Biochemist: The target is the molecular chaperone DnaJ from Bacillaceae, possibly just one domain: MGICRDCFDGKIYDEHHQQYENLDREIIRLTEVSHFSYEEAFKRAIRLYPAVKNCPECNGTGKIGD

The starting nanobody, numbered sequentially like the target, is: EVQLVESGGGLVQAGGSLRLSCAASGFTIKHAYPTWYRQAPGKEREWVAAIAFAGSTYYADSVKGRFTISRDNSKNTVYLQMNSLKPEDTAVYYCNVGRMISLSSSENYWGQGTQVTVSS

Here is the predicted structure of the unmutated complex.
């Protein structure tokens, strides 16, 4: 059993979500213009543009294997 | 463990080109946030370029039209193509990659830097 290391709590960004580019743009704006840390920028941006999905490797669990 | 290794720096004449690489290991860059910075002697570190996970690219005014940031997710590597180089581009170039490690926390990784020297 391993940790799903390319996801965060079993989630990844959903590249097919219609808000994918908006989420990306807001994260950059908050980090570069407003000087938020990445985790603060993420938390604020996903409330507006929740373009995340369950990680297909771990199916949302955050863990790989048995 | 996580590593970022920059390469591709060197000495080049003004007007020349260089391509920098930032190879990542220990995580995938697909949905991370890579950024290039540079620092000239006696100056503050300067933001240069960023590539968003959706593919959009962003540049400092001083490098627009001359530098191109890109990535190859299959090689887990970020690139900075630098054209029309000027002596003022002389600096140590660093890549920085930020990623979420949980829904409430992130990590930022820095490489050791690669020297770019542009002679007149």
């Amino acid at each position: 059993m391993g940790i799903c290391r390319d996801c965060f709590d079993g989630k990844i960004y959903d590249e097919h979500h219609q808000q994918y580019e908006n989420l990306d743009r807001e994260i950059i704006r908050l980090t570069e213009v407003s000087h938020f840390s990445y985790e603060e920028a993420f938390k604020r941006a996903i409330r507006l543009y929740p373009a995340v999905k369950n990680c297909p490797e771990c199916n949302g669990t955050g863990k790989i294997g048995d | 463990e996580v590593q970022l290794v920059e390469s591709g720096g060197g000495l080049v004449q003004a007007g020349g080109s260089l391509r920098l690489s930032c190879a990542a290991s220990g995580f995938t860059i697909k949905h991370a946030y890579p950024t290039w910075y540079r620092q000239a002697p006696g100056k503050e570190r300067e933001w240069v370029a960023a590539i968003a996970f959706a593919g959009s690219t962003y540049y400092a005014d001083s490098v627009k039209g001359r530098f191109t940031i890109s990535r190859d997710n299959s090689k887990n590597t970020v690139y900075l193509q630098m054209n029309s180089l000027k002596p003022e581009d002389t600096a140590v170039y660093y890549c920085n990659v930020g990623r979420m490690i949980s829904l409430s926390s992130s990590e930022n990784y820095w490489g050791q830097g690669t020297q770019v020297t542009v002679s007149s």

Structural biologist: All structures and outcomes here come from prediction, with no binding measurements behind them.

Biochemist: With the starting nanobody as our template, I'm curious whether T28R plus F53N is predicted to hold the target more firmly.

Structural biologist: No, about as firmly, so the template stays. In CDR1, Arg28 only grazes the target's Asp6, which Thr28 rests against. In CDR2, Asn53 loses the phenylalanine's packing on target Tyr13, Leu23, Asp24 and Ile27, but keeps Tyr20 and both backbone hydrogen bonds. New contacts from the binder's Tyr33 and Trp47 may compensate.

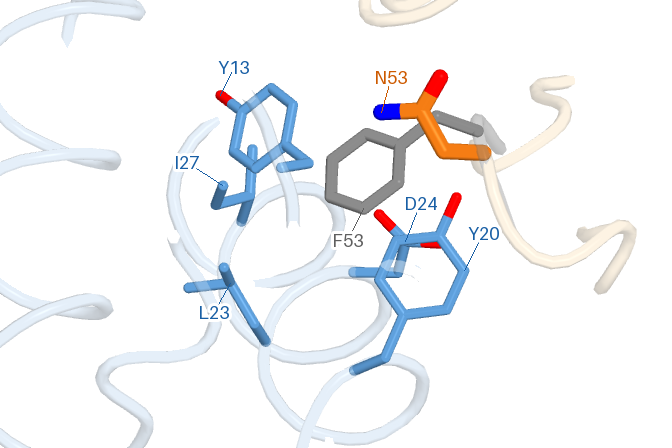
F53N beside target Tyr13, Tyr20, Leu23, Asp24 and Ile27, with the old side chain gray, the new one orange and target residues blue. Throughout, dashed lines are the polar contacts of just the one model drawn; the text goes by what most predictions agree on, which may be fewer bonds.

Biochemist: Does predicted binding survive F53R and S104P intact?

Structural biologist: No, it weakens sharply, and the binder has no reliable placement. Arginine brings charge to the largely hydrophobic patch that Phe53 covers. Proline constrains CDR3 where Ser104 brushes the target's Glu39. Either could be responsible.

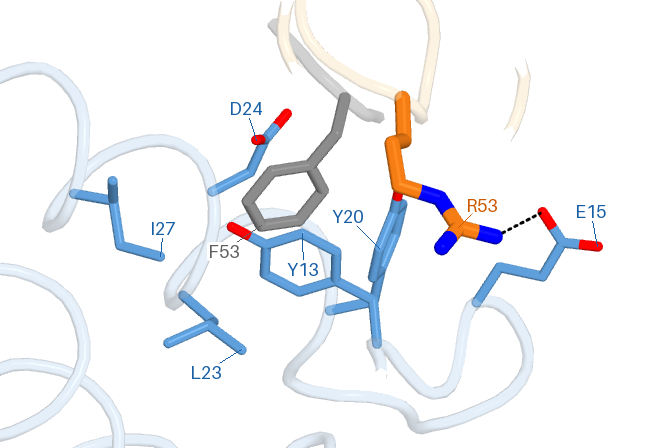
F53R near target Tyr13, Tyr20, Leu23, Asp24 and Ile27.

Biochemist: Is the S106R design a stronger or weaker predicted binder than the template?

Structural biologist: A much weaker one. Ser106 in CDR3 sits against the target's Tyr38 and Glu39 and hydrogen-bonds to Glu39. Arginine might seem a natural partner for glutamate, but no dependable complex emerges. I infer that this spot suits a short side chain.

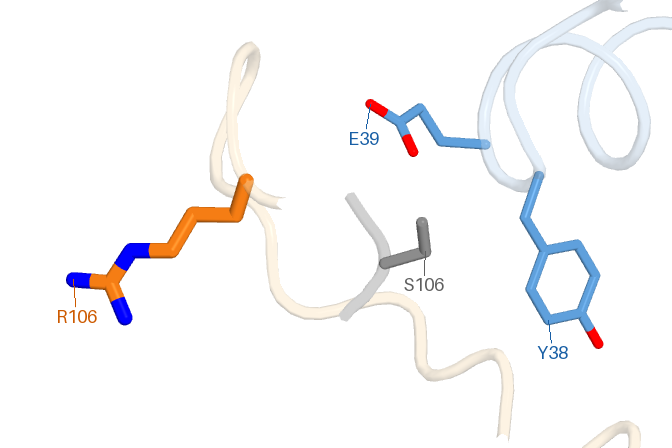
S106R laid onto the earlier design's pose, with target Tyr38 and Glu39.

Biochemist: What verdict would you give F53Y with L103V?

Structural biologist: Unfavourable; predicted binding goes down and the pose becomes uncertain. Tyrosine adds a hydroxyl to the ring at binder position 53. In CDR3, Leu103 lies against target Phe8, Asp9 and Phe42, and the shorter valine may not reach as well. The two effects can't be separated.

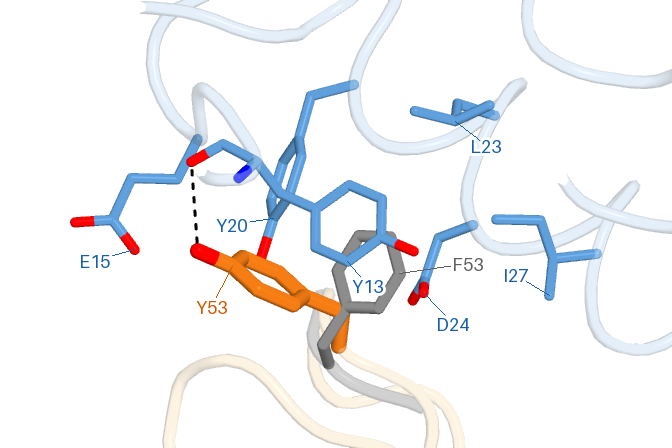
F53Y among target Tyr13, Tyr20, Leu23, Asp24 and Ile27.

Biochemist: Would F27M with A54S be a step backward?

Structural biologist: Yes, modelled binding worsens greatly, without a trustworthy pose. The binder's Phe27 hardly meets target Asp6, though it may support the shape of CDR1. Ala54 in CDR2 nestles against target Tyr20, Glu21 and Asp24, where even an added hydroxyl could be awkward.

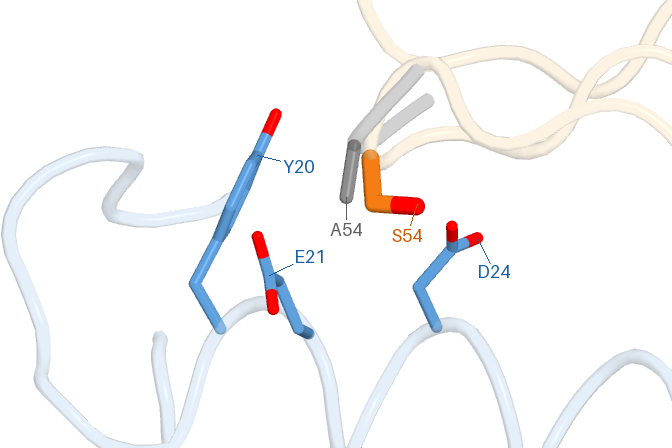
A54S laid onto the earlier design's pose, with target Tyr20, Glu21 and Asp24.

Biochemist: Does S104I leave the target more firmly bound in the model?

Structural biologist: No, less firmly, and the placement is doubtful. The binder's Ser104 only skims target Glu39, so lost contacts don't explain this. A branched, greasy side chain may suit that charged neighbourhood or the loop's shape poorly.

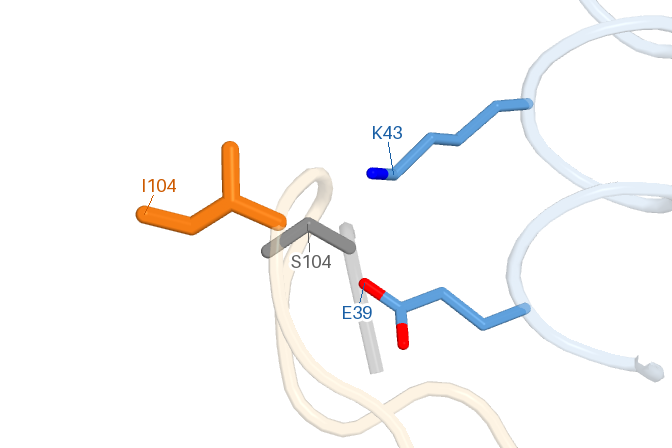
S104I near target Glu39 and Lys43.

Biochemist: Does predicted binding come through F27Y and S102D intact?

Structural biologist: No, it falls steeply, with no convincing arrangement of the chains. The binder's Phe27 lies at the edge near target Asp6, and its Ser102 lightly touches target Phe8 and Asp9. Aspartate there could repel Asp9, but the tyrosine may also contribute.

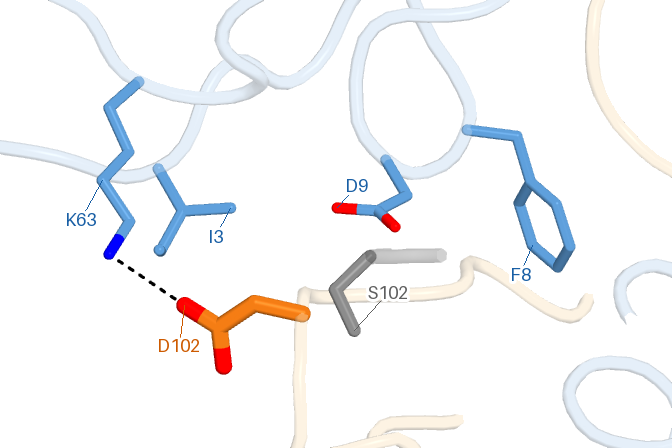
S102D near target Phe8 and Asp9.

Biochemist: Which better describes L103N, a stronger binder or a weaker one?

Structural biologist: A far weaker one by prediction, with no settled pose. Leu103 covers the target's Phe8 and Phe42 while its backbone hydrogen-bonds to Asp9. Asparagine is similar in size but polar, so this lone mutation suggests those rings need a hydrophobic partner.

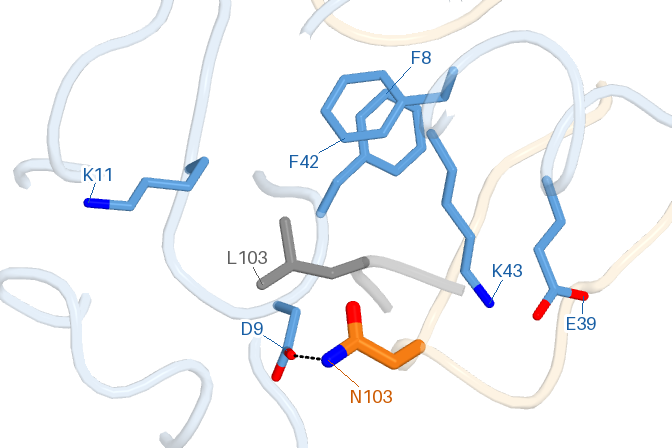
L103N with target Phe8, Asp9 and Phe42.

Biochemist: What is your verdict on Y33D with S106L?

Structural biologist: Strongly unfavourable; computed binding drops and the pose is unreliable. Tyr33 in CDR1 leans on target Ile28, and aspartate swaps that ring for a negative charge near an acidic helix. Leucine at binder position 106 cannot make serine's side-chain hydrogen bond to target Glu39. Both are plausible costs.

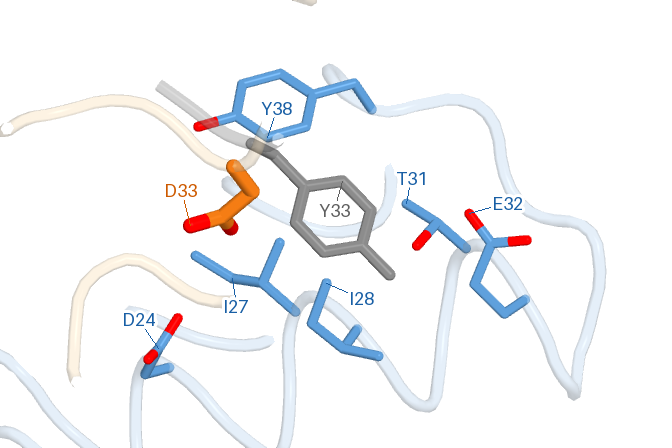
Y33D near target Asp24, Ile28 and Glu32.

Biochemist: Would S105T set this binder back?

Structural biologist: No, the prediction is more like standing still, and we keep the template. Serine and threonine at this CDR3 position both just brush target Glu39, so the extra methyl seems to have little to do. The binder's Ala52 loses its contact with target Asp24 at no evident cost.

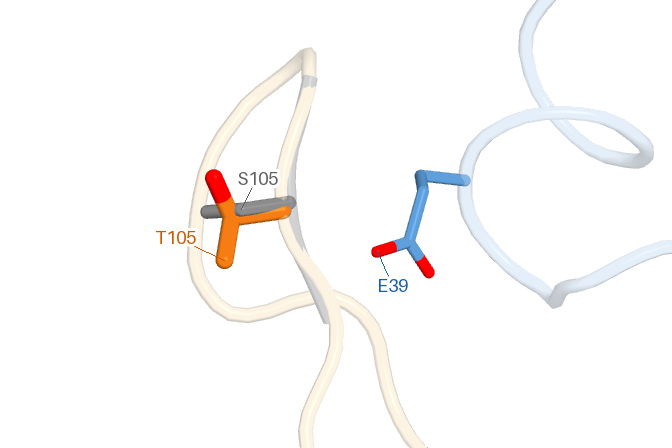
S105T beside target Glu39.

Biochemist: I'd like your view on whether A54W with R99K tightens the predicted grip.

Structural biologist: No, it loosens, and the docking is uncertain. Tryptophan may crowd the spot where Ala54 meets the target's Tyr20, Glu21 and Asp24. In CDR3, lysine keeps Arg99's charge but may miss its hydrogen bond to the backbone of target Arg5.

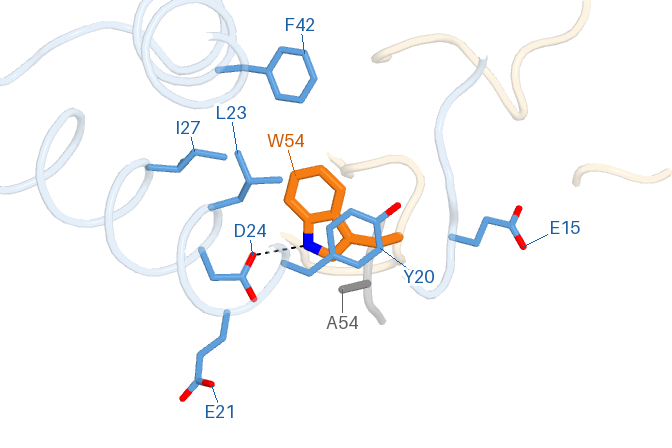
A54W near target Tyr20, Glu21 and Asp24.

Biochemist: Does binding survive S102T in the model?

Structural biologist: Yes, and it improves greatly, making this the new template. Where serine only grazes the target, Thr102 packs against Asp9. Elsewhere, the binder's Tyr33 gains contact with target Thr31 and Glu32, and its framework Trp47 hydrogen-bonds to Glu32. Some contacts go, including the salt bridge from binder Lys30 to target Glu15. The added methyl may steady CDR3 and help the whole binder reseat.

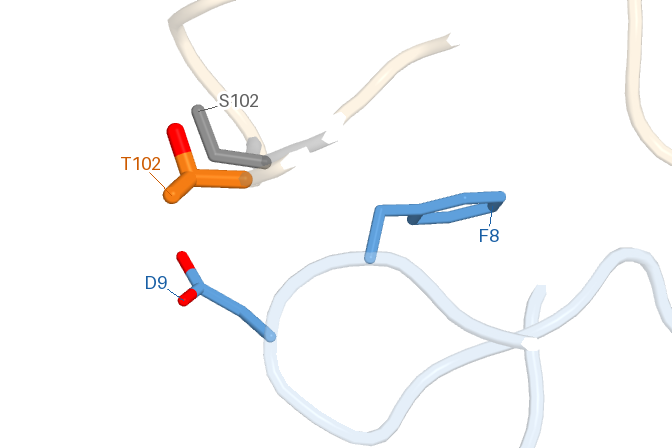
S102T with target Phe8 and Asp9.

Biochemist: Is F53M stronger or weaker than this template?

Structural biologist: Much weaker, as predicted. Met53 keeps the target's Tyr13, Tyr20 and Asp24 but loses Leu23 and Ile27, and the binder's Tyr33 slips off Thr31. The Lys30 salt bridge returns without rescuing it. Lost packing may matter, yet the earlier design with Asn53 loses more and holds level, so contacts don't fully explain this.

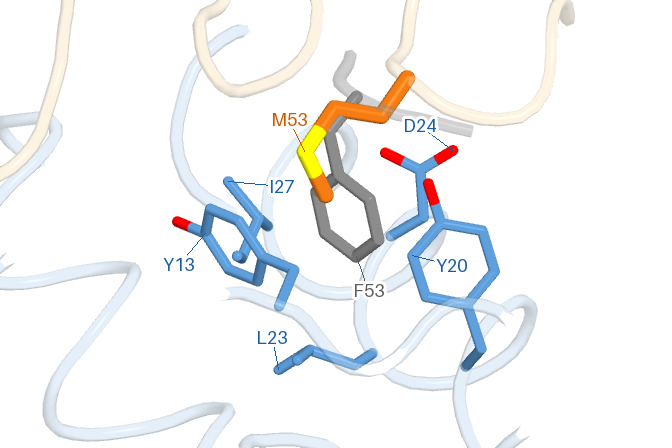
F53M with target Tyr13, Tyr20, Leu23, Asp24 and Ile27.

Biochemist: How would you judge G55D with S106K?

Structural biologist: Very unfavourable; expected binding goes down and no credible pose remains. Gly55 in CDR2 hydrogen-bonds through its backbone to target Asp24, so aspartate would bring like charges together. Lysine replaces the serine that now bonds to target Glu39 through both backbone and side chain. That echoes S106R, though either mutation could be the cause.

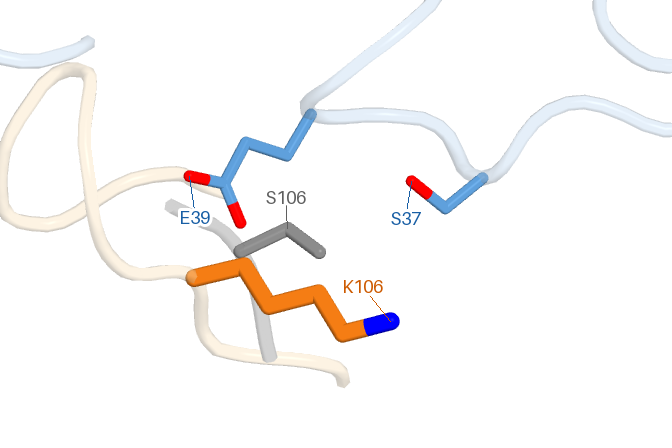
S106K near target Ser37 and Glu39.

Biochemist: Would Y58G with G98E be a step backward?

Structural biologist: No, a predicted step forward, and both mutations join the template. In CDR2, Gly58 gives up most of the tyrosine's contact with target Ile28, Glu32 and Val33. In CDR3, Glu98 packs on target Tyr38, which glycine scarcely reaches, and hydrogen-bonds to the backbone of Glu39 despite their like charges. The binder's Ser56 also settles against target Asp24 and Arg25, and its Tyr33 trades Glu32 for a hydrogen bond to Thr31. Neither mutation can take the credit alone.

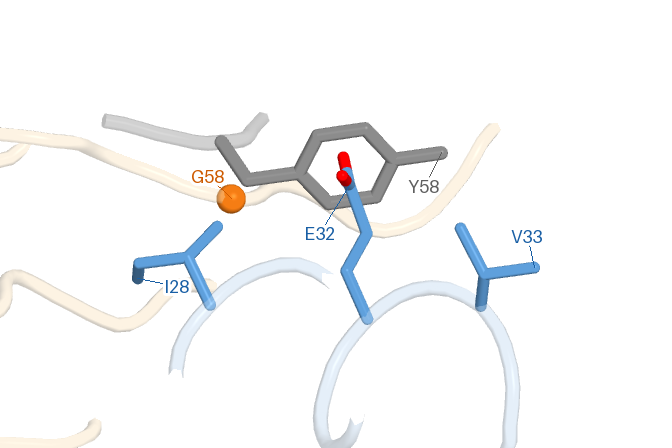
Y58G with target Ile28, Glu32 and Val33.

Biochemist: Does G58K leave the target more firmly held than the updated template does?

Structural biologist: No, less firmly in the prediction. Lys58 makes more contacts than glycine, lying against target Ile28 and Glu32 and hydrogen-bonding to Thr31. But the binder's Tyr33, Trp47 and Ala52 lose packing on target Thr31, Glu32 and Asp24, respectively. The long side chain may gain its contacts at its neighbours' expense.

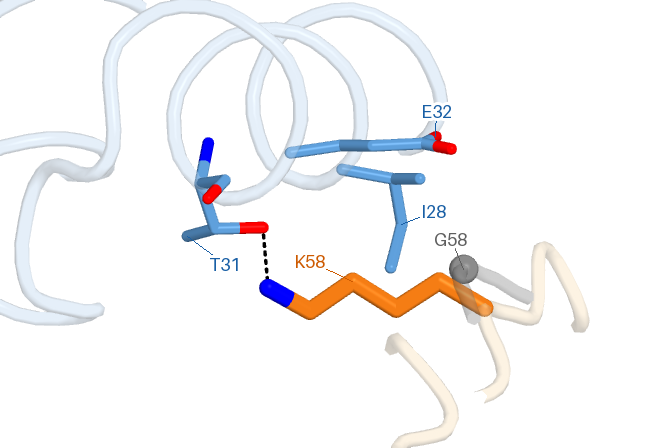
G58K with target Ile28, Thr31 and Glu32.

Biochemist: Does modelled binding survive Y33H and S56N intact?

Structural biologist: No, it weakens. The binder's Tyr33 spans target Ile27, Ile28, Thr31 and Tyr38 and hydrogen-bonds to Thr31, while the smaller histidine keeps only Tyr38. Asn56 preserves serine's hydrogen bonds to target Asp24 but loses Arg25. I suspect the lost tyrosine matters more, though this pair can't establish that.

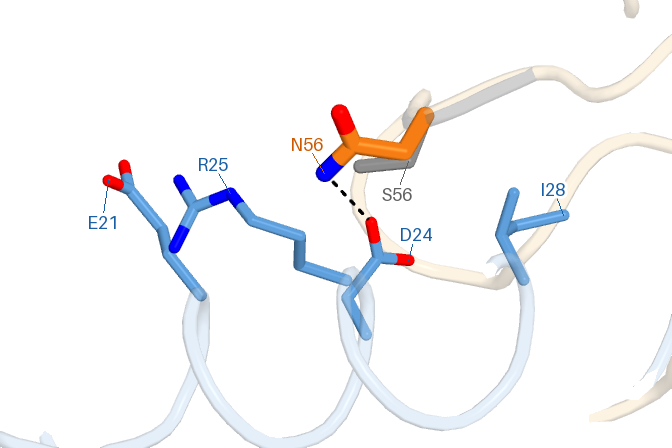
S56N with target Asp24, Arg25 and Ile28.

Biochemist: Does H31N make a stronger or a weaker binder?

Structural biologist: Neither; it is predicted to bind equivalently, so the template stays. In CDR1, Asn31 keeps histidine's contacts with target Ile12 and Tyr13 and adds a hydrogen bond to the Tyr13 backbone. The binder's Thr28 also gains one to target Asp6. Such bonds may merely replace bonds to water.

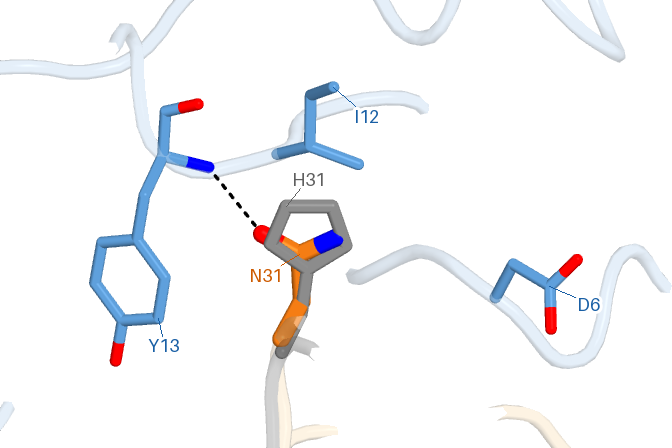
H31N with target Asp6, Ile12 and Tyr13.

Biochemist: What verdict would you give T57S?

Structural biologist: Neutral; predicted binding is flat, and the mutation isn't kept. Either residue at this CDR2 position makes only glancing contact with target Ile28, so the methyl seems dispensable. A new hydrogen bond from binder Arg99 to the backbone of target Cys7 brings no clear benefit.

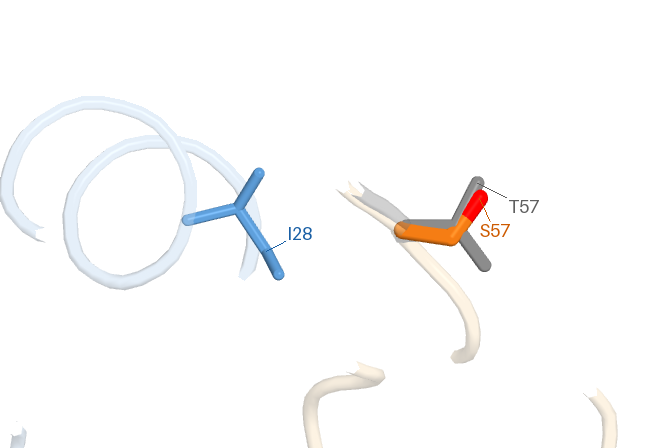
T57S beside target Ile28.

Biochemist: Which design is best overall?

Structural biologist: The one carrying S102T, Y58G and G98E, with a confidently modelled interface and far better predicted binding than the start: EVQLVESGGGLVQAGGSLRLSCAASGFTIKHAYPTWYRQAPGKEREWVAAIAFAGSTGYADSVKGRFTISRDNSKNTVYLQMNSLKPEDTAVYYCNVERMITLSSSENYWGQGTQVTVSS

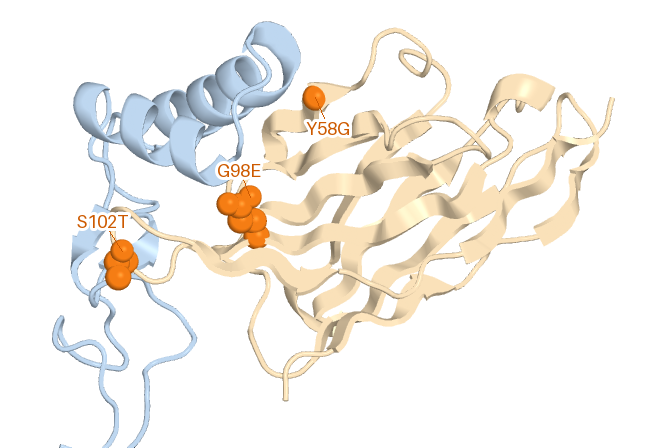
The final complex, with the target pale blue, the binder pale orange and side chains that differ from the start as orange spheres.

Biochemist: So what does this target want from a binder?

Structural biologist: The predictions favour hydrophobic cover in three places. The binder's Met100 and Leu103 cover target Phe8 and Phe42, its Tyr33 spans Ile27, Ile28, Thr31 and Tyr38, and its Phe53 meets Tyr13, Tyr20 and Leu23. Leucine at 103 and phenylalanine at 53 each beat a single replacement, though asparagine at 53 is tolerated alongside T28R.

Around those anchors, they favour small residues that hydrogen-bond to the target's acids: Ala54, Gly55 and Ser56 at Asp24, and Ser106 at Glu39. Threonine at binder position 102, against target Asp9, gives the clearest single gain, while Gly58 and Glu98 are supported only as a pair. Binder positions 31, 57 and 105 accept modest swaps.

The models argue against a polar residue at 103, methionine at 53, isoleucine at 104, lysine at 58 and long side chains at 106. Aspartate near the target's acids is suspect too, though it only appears in paired mutations. Above all, a positive charge or an extra hydrogen bond does not by itself improve predicted binding on this acidic surface.